Researcher: The target is a Lon N-terminal domain-containing protein from Acidimicrobiia.

Target sequence: MTEHSKPFRKETPMFPLGSVLFPGATLPLNIFEGRYRSLAQRCVRDAEPFGVVLIEKGHEVGGGDIRSSVGCLARILEHRAFPDGRWALLVRGESRILVDEWLDDDPYPKAVITDFPDDAGELSMDRCMEVLKRLTTLTVDAKSAGYEVPIIDAEALAVGVDAEELGYRIAHLTPSGSFDRQRILTRRNCAERLNCIEELVVGLEEVLEATRGNL

Starting minibinder sequence: MEVLVIYDKEAGKIFSSLDFNLLDKYEIVYILKKKTEKKFIKAFEKIAKDIEKGGKLKKKYIEVEED

Modelled complex:
């Protein structure tokens, strides 16, 4: 009976955002708007996470946005409430979620969500390291060509984590737009995320090679 | 590493992102050079405070200074 049931949360505060949050990534937030201040107050009071989903079209105003159905729980690591009602938060992506049903705002967006764990795909630390090495090489080459890219310490990135967590760390550091980041987040398992990341890296290598050819 | 700090004025949210396509989607965006997590968080909070006070900072490259 219960082997087919996913754990779900009947009423989870939701935070639509113009950026994708990956599990394991940290994200500072500052909140001025009254309904999202209420979200922060609740989540801090109850020591509970909130859901983050990408706004795919529009801005989050008056319910006119288009929201992704795959997102990430954000766990509050640090918080500060200011006298003027503003909140400063530092969150960490905890785990992926599916939005089963959007509820009426009260006063912030709310949803029924379930966990979205990886399926039984292959987990390979060697595959992670292969993609990471390719990304590292790309970033070194891009930086030499004058592009602003992350500095990656491949060995430090892999310390103390399994392949699934490392795959998300690689995703976080890969230069990519929100659409591509959402594609990566939505992959069913680590192997498929790494394939998606590698496709992006190959594309960036091709762009970089084309610009060098013009020099 | 450069990180965007973005103010979504209509939603009253300030957040960070590595997605540089967002420079064209938001009116108020800052670029920070992230050296350490602690210095980045401090710089992020300075920007948030400036925005709260009516914002004189512009869409410009802002390097986090080491004190």

Modeller: All structures and outcomes here are computed, not measured.

Researcher: What does E37->I + E52->D do to the binder?

Modeller: In the binder's second helix, E37 hydrogen-bonds to target T26, while E52 touches target F32 and forms a salt bridge with R86, close to the like-charged D84. The mutant is a poorer predicted binder, so the start remains the baseline. It has no reliable placement on the target, and neither mutation can be blamed alone.

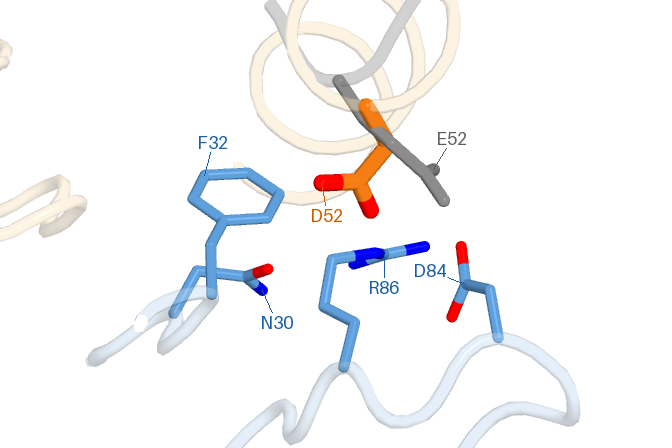
E52->D is overlaid on the baseline pose, with the old side chain gray, the new one orange and target N30, F32, D84 and R86 blue. Throughout, dashed lines are the polar contacts of just the one model drawn; the text goes by what most predictions agree on, which may be fewer bonds.

Researcher: What about A11->S?

Modeller: This loop alanine only grazes target E33, Y36 and E60. Serine comes out behind in the prediction and is dropped. Its binding position is uncertain, so the contacts offer no explanation.

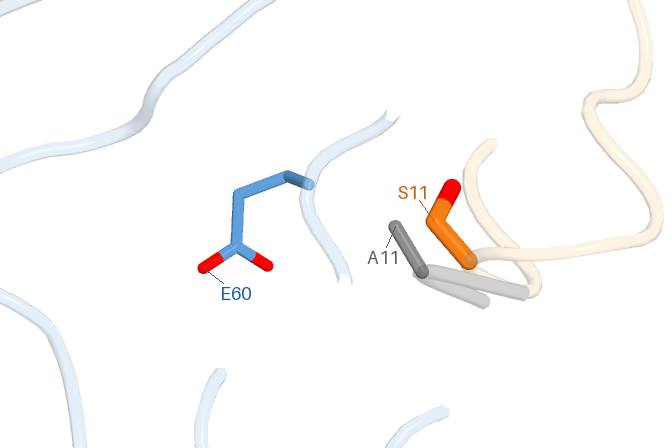
A11->S is overlaid on the baseline pose beside target E60.

Researcher: And F15->Y + E45->D?

Modeller: Binder F15, in the second strand, rests against target L17, G18 and S19. E45, in the second helix, hydrogen-bonds to target N30 and pairs with R86. This mutant is less likely to bind, by the model, and is set aside. No clear pose emerges; the added hydroxyl, the shorter acid or both could be responsible.

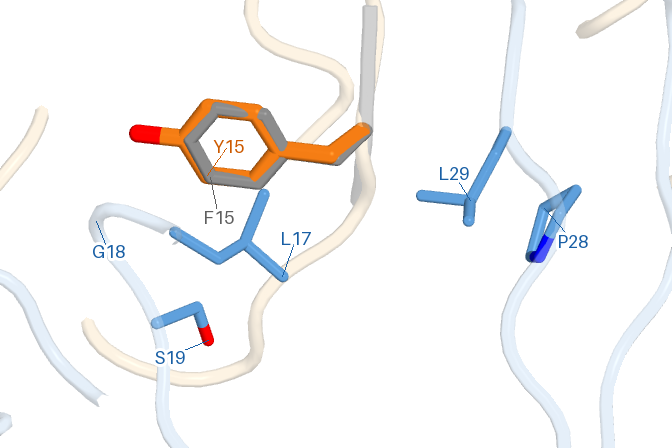
F15->Y is overlaid on the baseline pose among target L17, G18, S19, P28 and L29.

Researcher: How does I14->L fare?

Modeller: I14, in the second strand, pairs its backbone with target N30 and lies against N30 and F32. Leucine is expected to enhance affinity greatly and enters the baseline. It keeps those contacts. Binder S16 gains a backbone hydrogen bond to target S19, and binder F44 and A48 reach target N30 and R86, respectively, although binder S17 and E45 lose their hydrogen bonds. Leucine's shape may let strand and helix settle differently against the target.

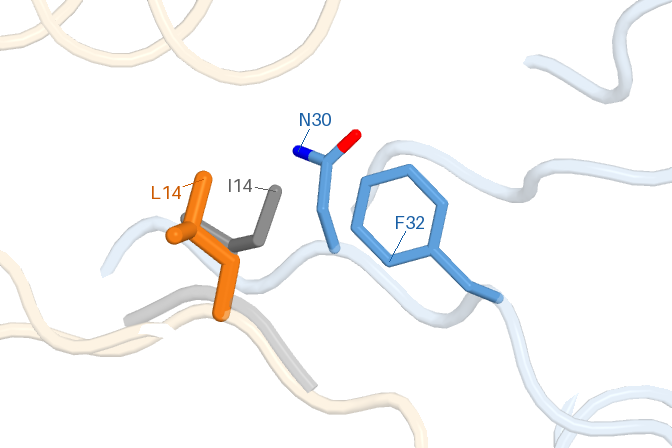
I14->L is shown with target N30 and F32.

Researcher: What happens with F15->Y alone?

Modeller: The binder's phenylalanine still lies against target L17, G18 and S19. Tyrosine makes a far poorer predicted binder, so phenylalanine stays. The mutant cannot be placed with confidence. Both mutants carrying this tyrosine fall behind, suggesting that the site lacks room or a partner for a hydroxyl.

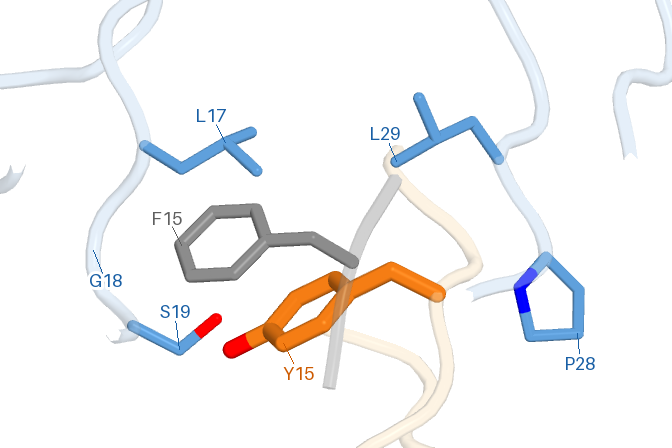
F15->Y is shown with target L17, G18, S19, P28 and L29.

Researcher: And E52->A?

Modeller: In this baseline, E52 forms its salt bridge with target R86 but also presses against the acidic D84. Alanine comes out ahead in the prediction and is carried forward. It touches target F32, and binder E45 regains its hydrogen bond to target N30. Relieving repulsion from D84 probably outweighs losing the salt bridge, which would fit the earlier aspartate mutant, where the charge remains.

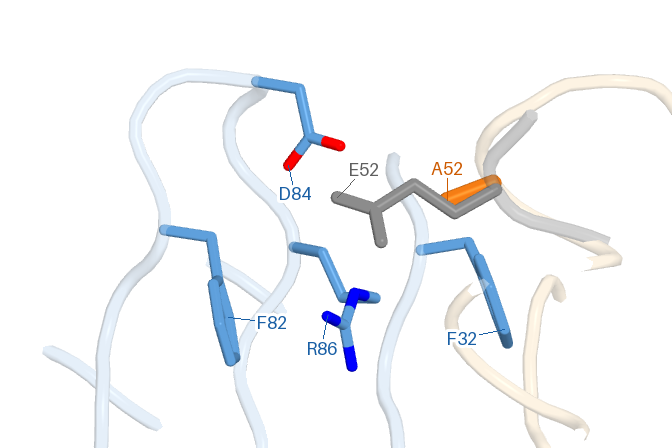
E52->A is shown with target F32, F82, D84 and R86.

Researcher: What does F44->I do?

Modeller: From the second helix, F44 lies across the target strand at P28, L29 and N30. Isoleucine is expected to reduce affinity sharply and is not kept. There is no dependable pose, perhaps because a smaller, branched side chain cannot cover the strand as the flat ring does.

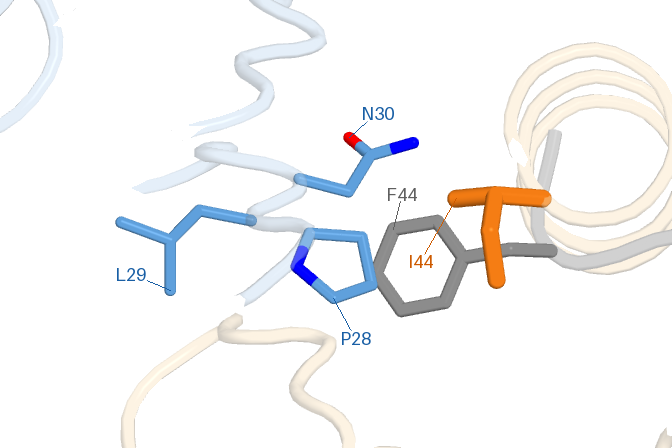
F44->I is shown with target P28, L29 and N30.

Researcher: How about L14->I + S16->P?

Modeller: L14 pairs with the backbone of target N30 and touches N30 and F32. Along the same binder strand, S16 brushes target S19, L27 and P28. The mutant comes out far behind in the prediction, and the baseline holds. Its placement is unresolved. Isoleucine has already ranked below leucine here, and proline lacks the backbone NH used in strand pairing, but their effects cannot be separated.

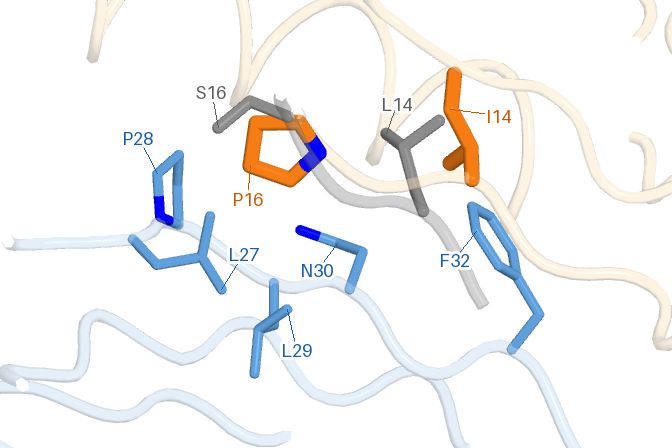
L14->I + S16->P is overlaid on the baseline pose with target L27, P28, L29, N30 and F32.

Researcher: And F44->Y?

Modeller: This again changes the ring covering target P28, L29 and N30. By the model, the mutant is far less likely to bind, so F44 stays. Tyrosine still touches P28 and L29 and hydrogen-bonds to the backbone of P28 and N30. However, binder E37, F40 and I41 lose their contacts with target T26, P28 and L90, respectively. Accommodating the hydroxyl seems to displace the helix, costing more than the new bonds return.

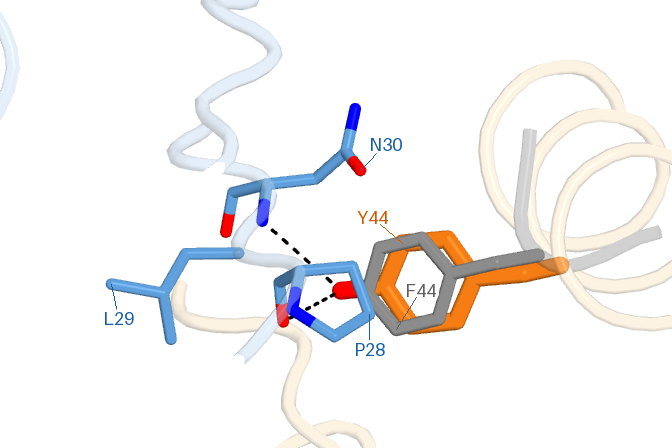
F44->Y is shown with target P28, L29 and N30.

Researcher: What comes of K13->V + I41->L?

Modeller: K13, in the second strand, touches target F15 and Y36, hydrogen-bonds to the backbone of P16 and forms a salt bridge with E60. I41, in the second helix, meets target L90. The mutant is a better predicted binder and becomes the baseline. V13 nestles against target F15 and L29, L41 reaches target P28 as well as L90, and binder A11 meets target Y36. Nonpolar packing may more than repay the lost polar bonds, though neither mutation can take the credit alone.

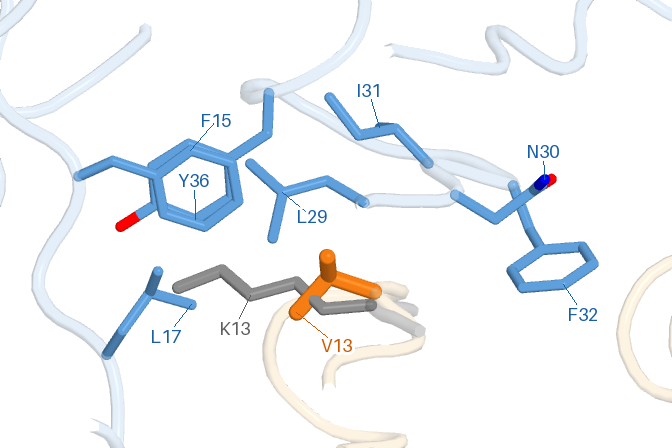
K13->V is shown with target F15, L17, L29, N30, I31, F32 and Y36.

Researcher: What about S16->V?

Modeller: Binder S16 makes a backbone hydrogen bond to target S19. Valine is expected to reduce affinity and is left out. It touches target P28, but the bond to S19 goes. Target N30 gains contact with binder F44 while losing its packing with L14 and hydrogen bond with E45. The extra bulk may shift the strand unfavorably.

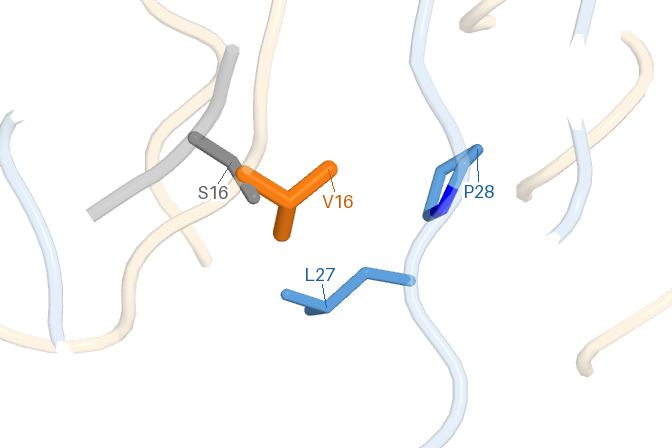
S16->V is shown with target L27 and P28.

Researcher: How does D19->S compare?

Modeller: This loop aspartate sits against target G177 and S178, hydrogen-bonding to both backbone and side chain of S178. The prediction puts serine behind, so D19 remains. Serine keeps those interactions, and binder L18, F20 and Y26 even gain contacts, so the contacts do not explain the result. Possibly a negative charge suits this spot near target R181.

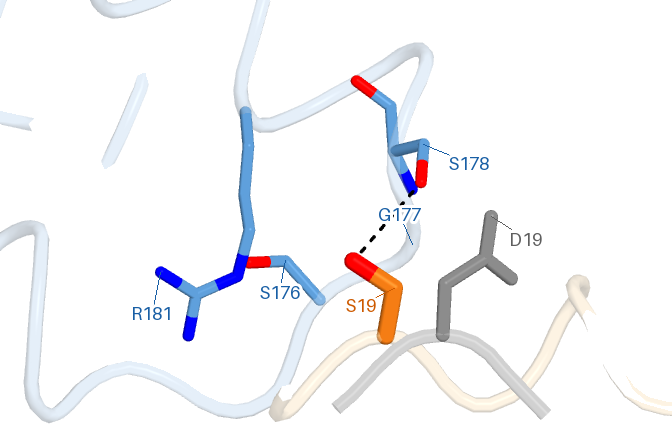
D19->S is shown with target S176, G177, S178 and R181.

Researcher: And I51->L?

Modeller: I51, in the second helix, leans on target F32. Predicted binding is about the same, and the baseline keeps isoleucine. Leucine also reaches F32, although binder L14 loses touch with that ring. Either nonpolar shape appears adequate.

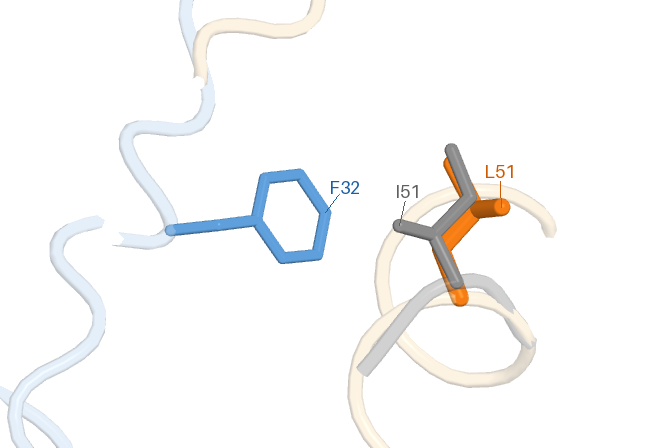
I51->L is shown with target F32.

Researcher: What does N21->S do?

Modeller: N21, in the binder's first helix, has no consistent contact with the target. The mutant is more likely to bind, by the model, and becomes the baseline. Serine only skims target G177 and S178. Binder S17 regains its hydrogen bond to target S19, and binder S16 trades its bond there for contact with target P28, while binder L14 and D19 lose some packing. The benefit may be indirect, as no contact clearly accounts for it.

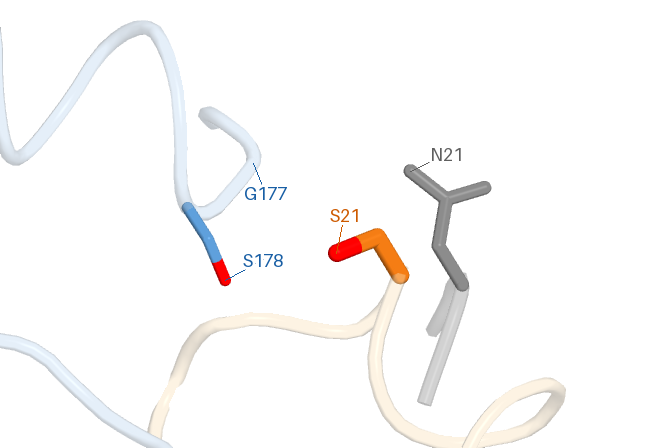
N21->S is shown with target G177 and S178.

Researcher: And L14->V?

Modeller: L14 now pairs with the backbone of target N30 and touches F32. Valine comes out about level in the prediction, so leucine stays. It preserves both interactions, while binder Y26 and A48 lose contact with target K57 and F32, respectively. Valine branches near the backbone just as isoleucine does, so branching alone is unlikely to explain isoleucine's poor showing in earlier backgrounds.

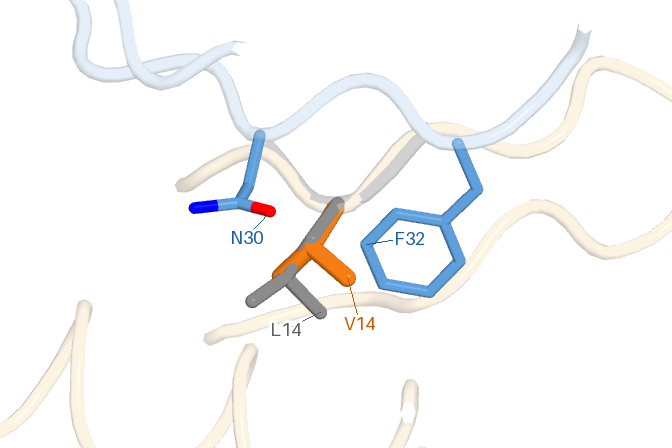
L14->V is shown with target N30 and F32.

Researcher: Which design is best overall?

Modeller: The one carrying K13->V + I14->L + N21->S + I41->L + E52->A. It is a far better predicted binder than the start, with a confidently modelled interface.

Its sequence is: MEVLVIYDKEAGVLFSSLDFSLLDKYEIVYILKKKTEKKFLKAFEKIAKDIAKGGKLKKKYIEVEED

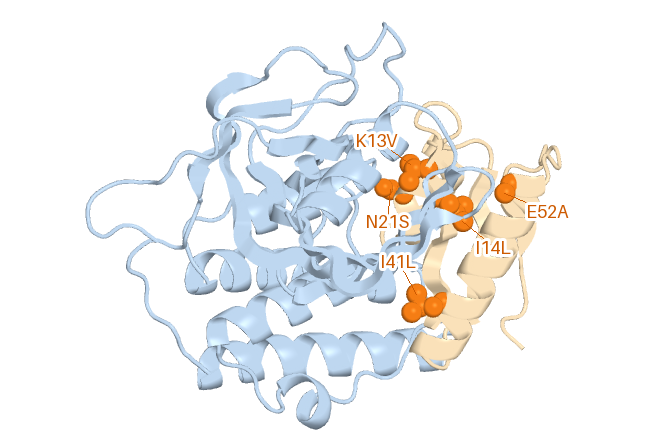
The whole final complex shows the target in pale blue and the binder in pale orange, with side chains that differ from the start as orange spheres.

Researcher: What does this target want from a binder?

Modeller: The predictions favor a binder strand whose G12 and L14 pair with the backbone of target F32 and N30. They prefer leucine or valine at 14, phenylalanine at 15 against target L17 to S19, and a small serine at 16. Beyond the strand, they favor aspartate at 19 beside target S178 and serine at 21.

On the second helix, they favor phenylalanine at 44 over target P28 and L29, with isoleucine or leucine at 51 and alanine at 52 against target F32. The best design also retains E45 facing target N30 and R86, and nonpolar V13 and L41 are favored as a pair.

They argue against tyrosine at 15 or 44, isoleucine at 14 or 44, serine at 11, valine and probably proline at 16, and an acid at 52 beside target D84. Added contacts or hydrogen bonds do not by themselves improve predicted binding, especially when neighboring residues lose theirs.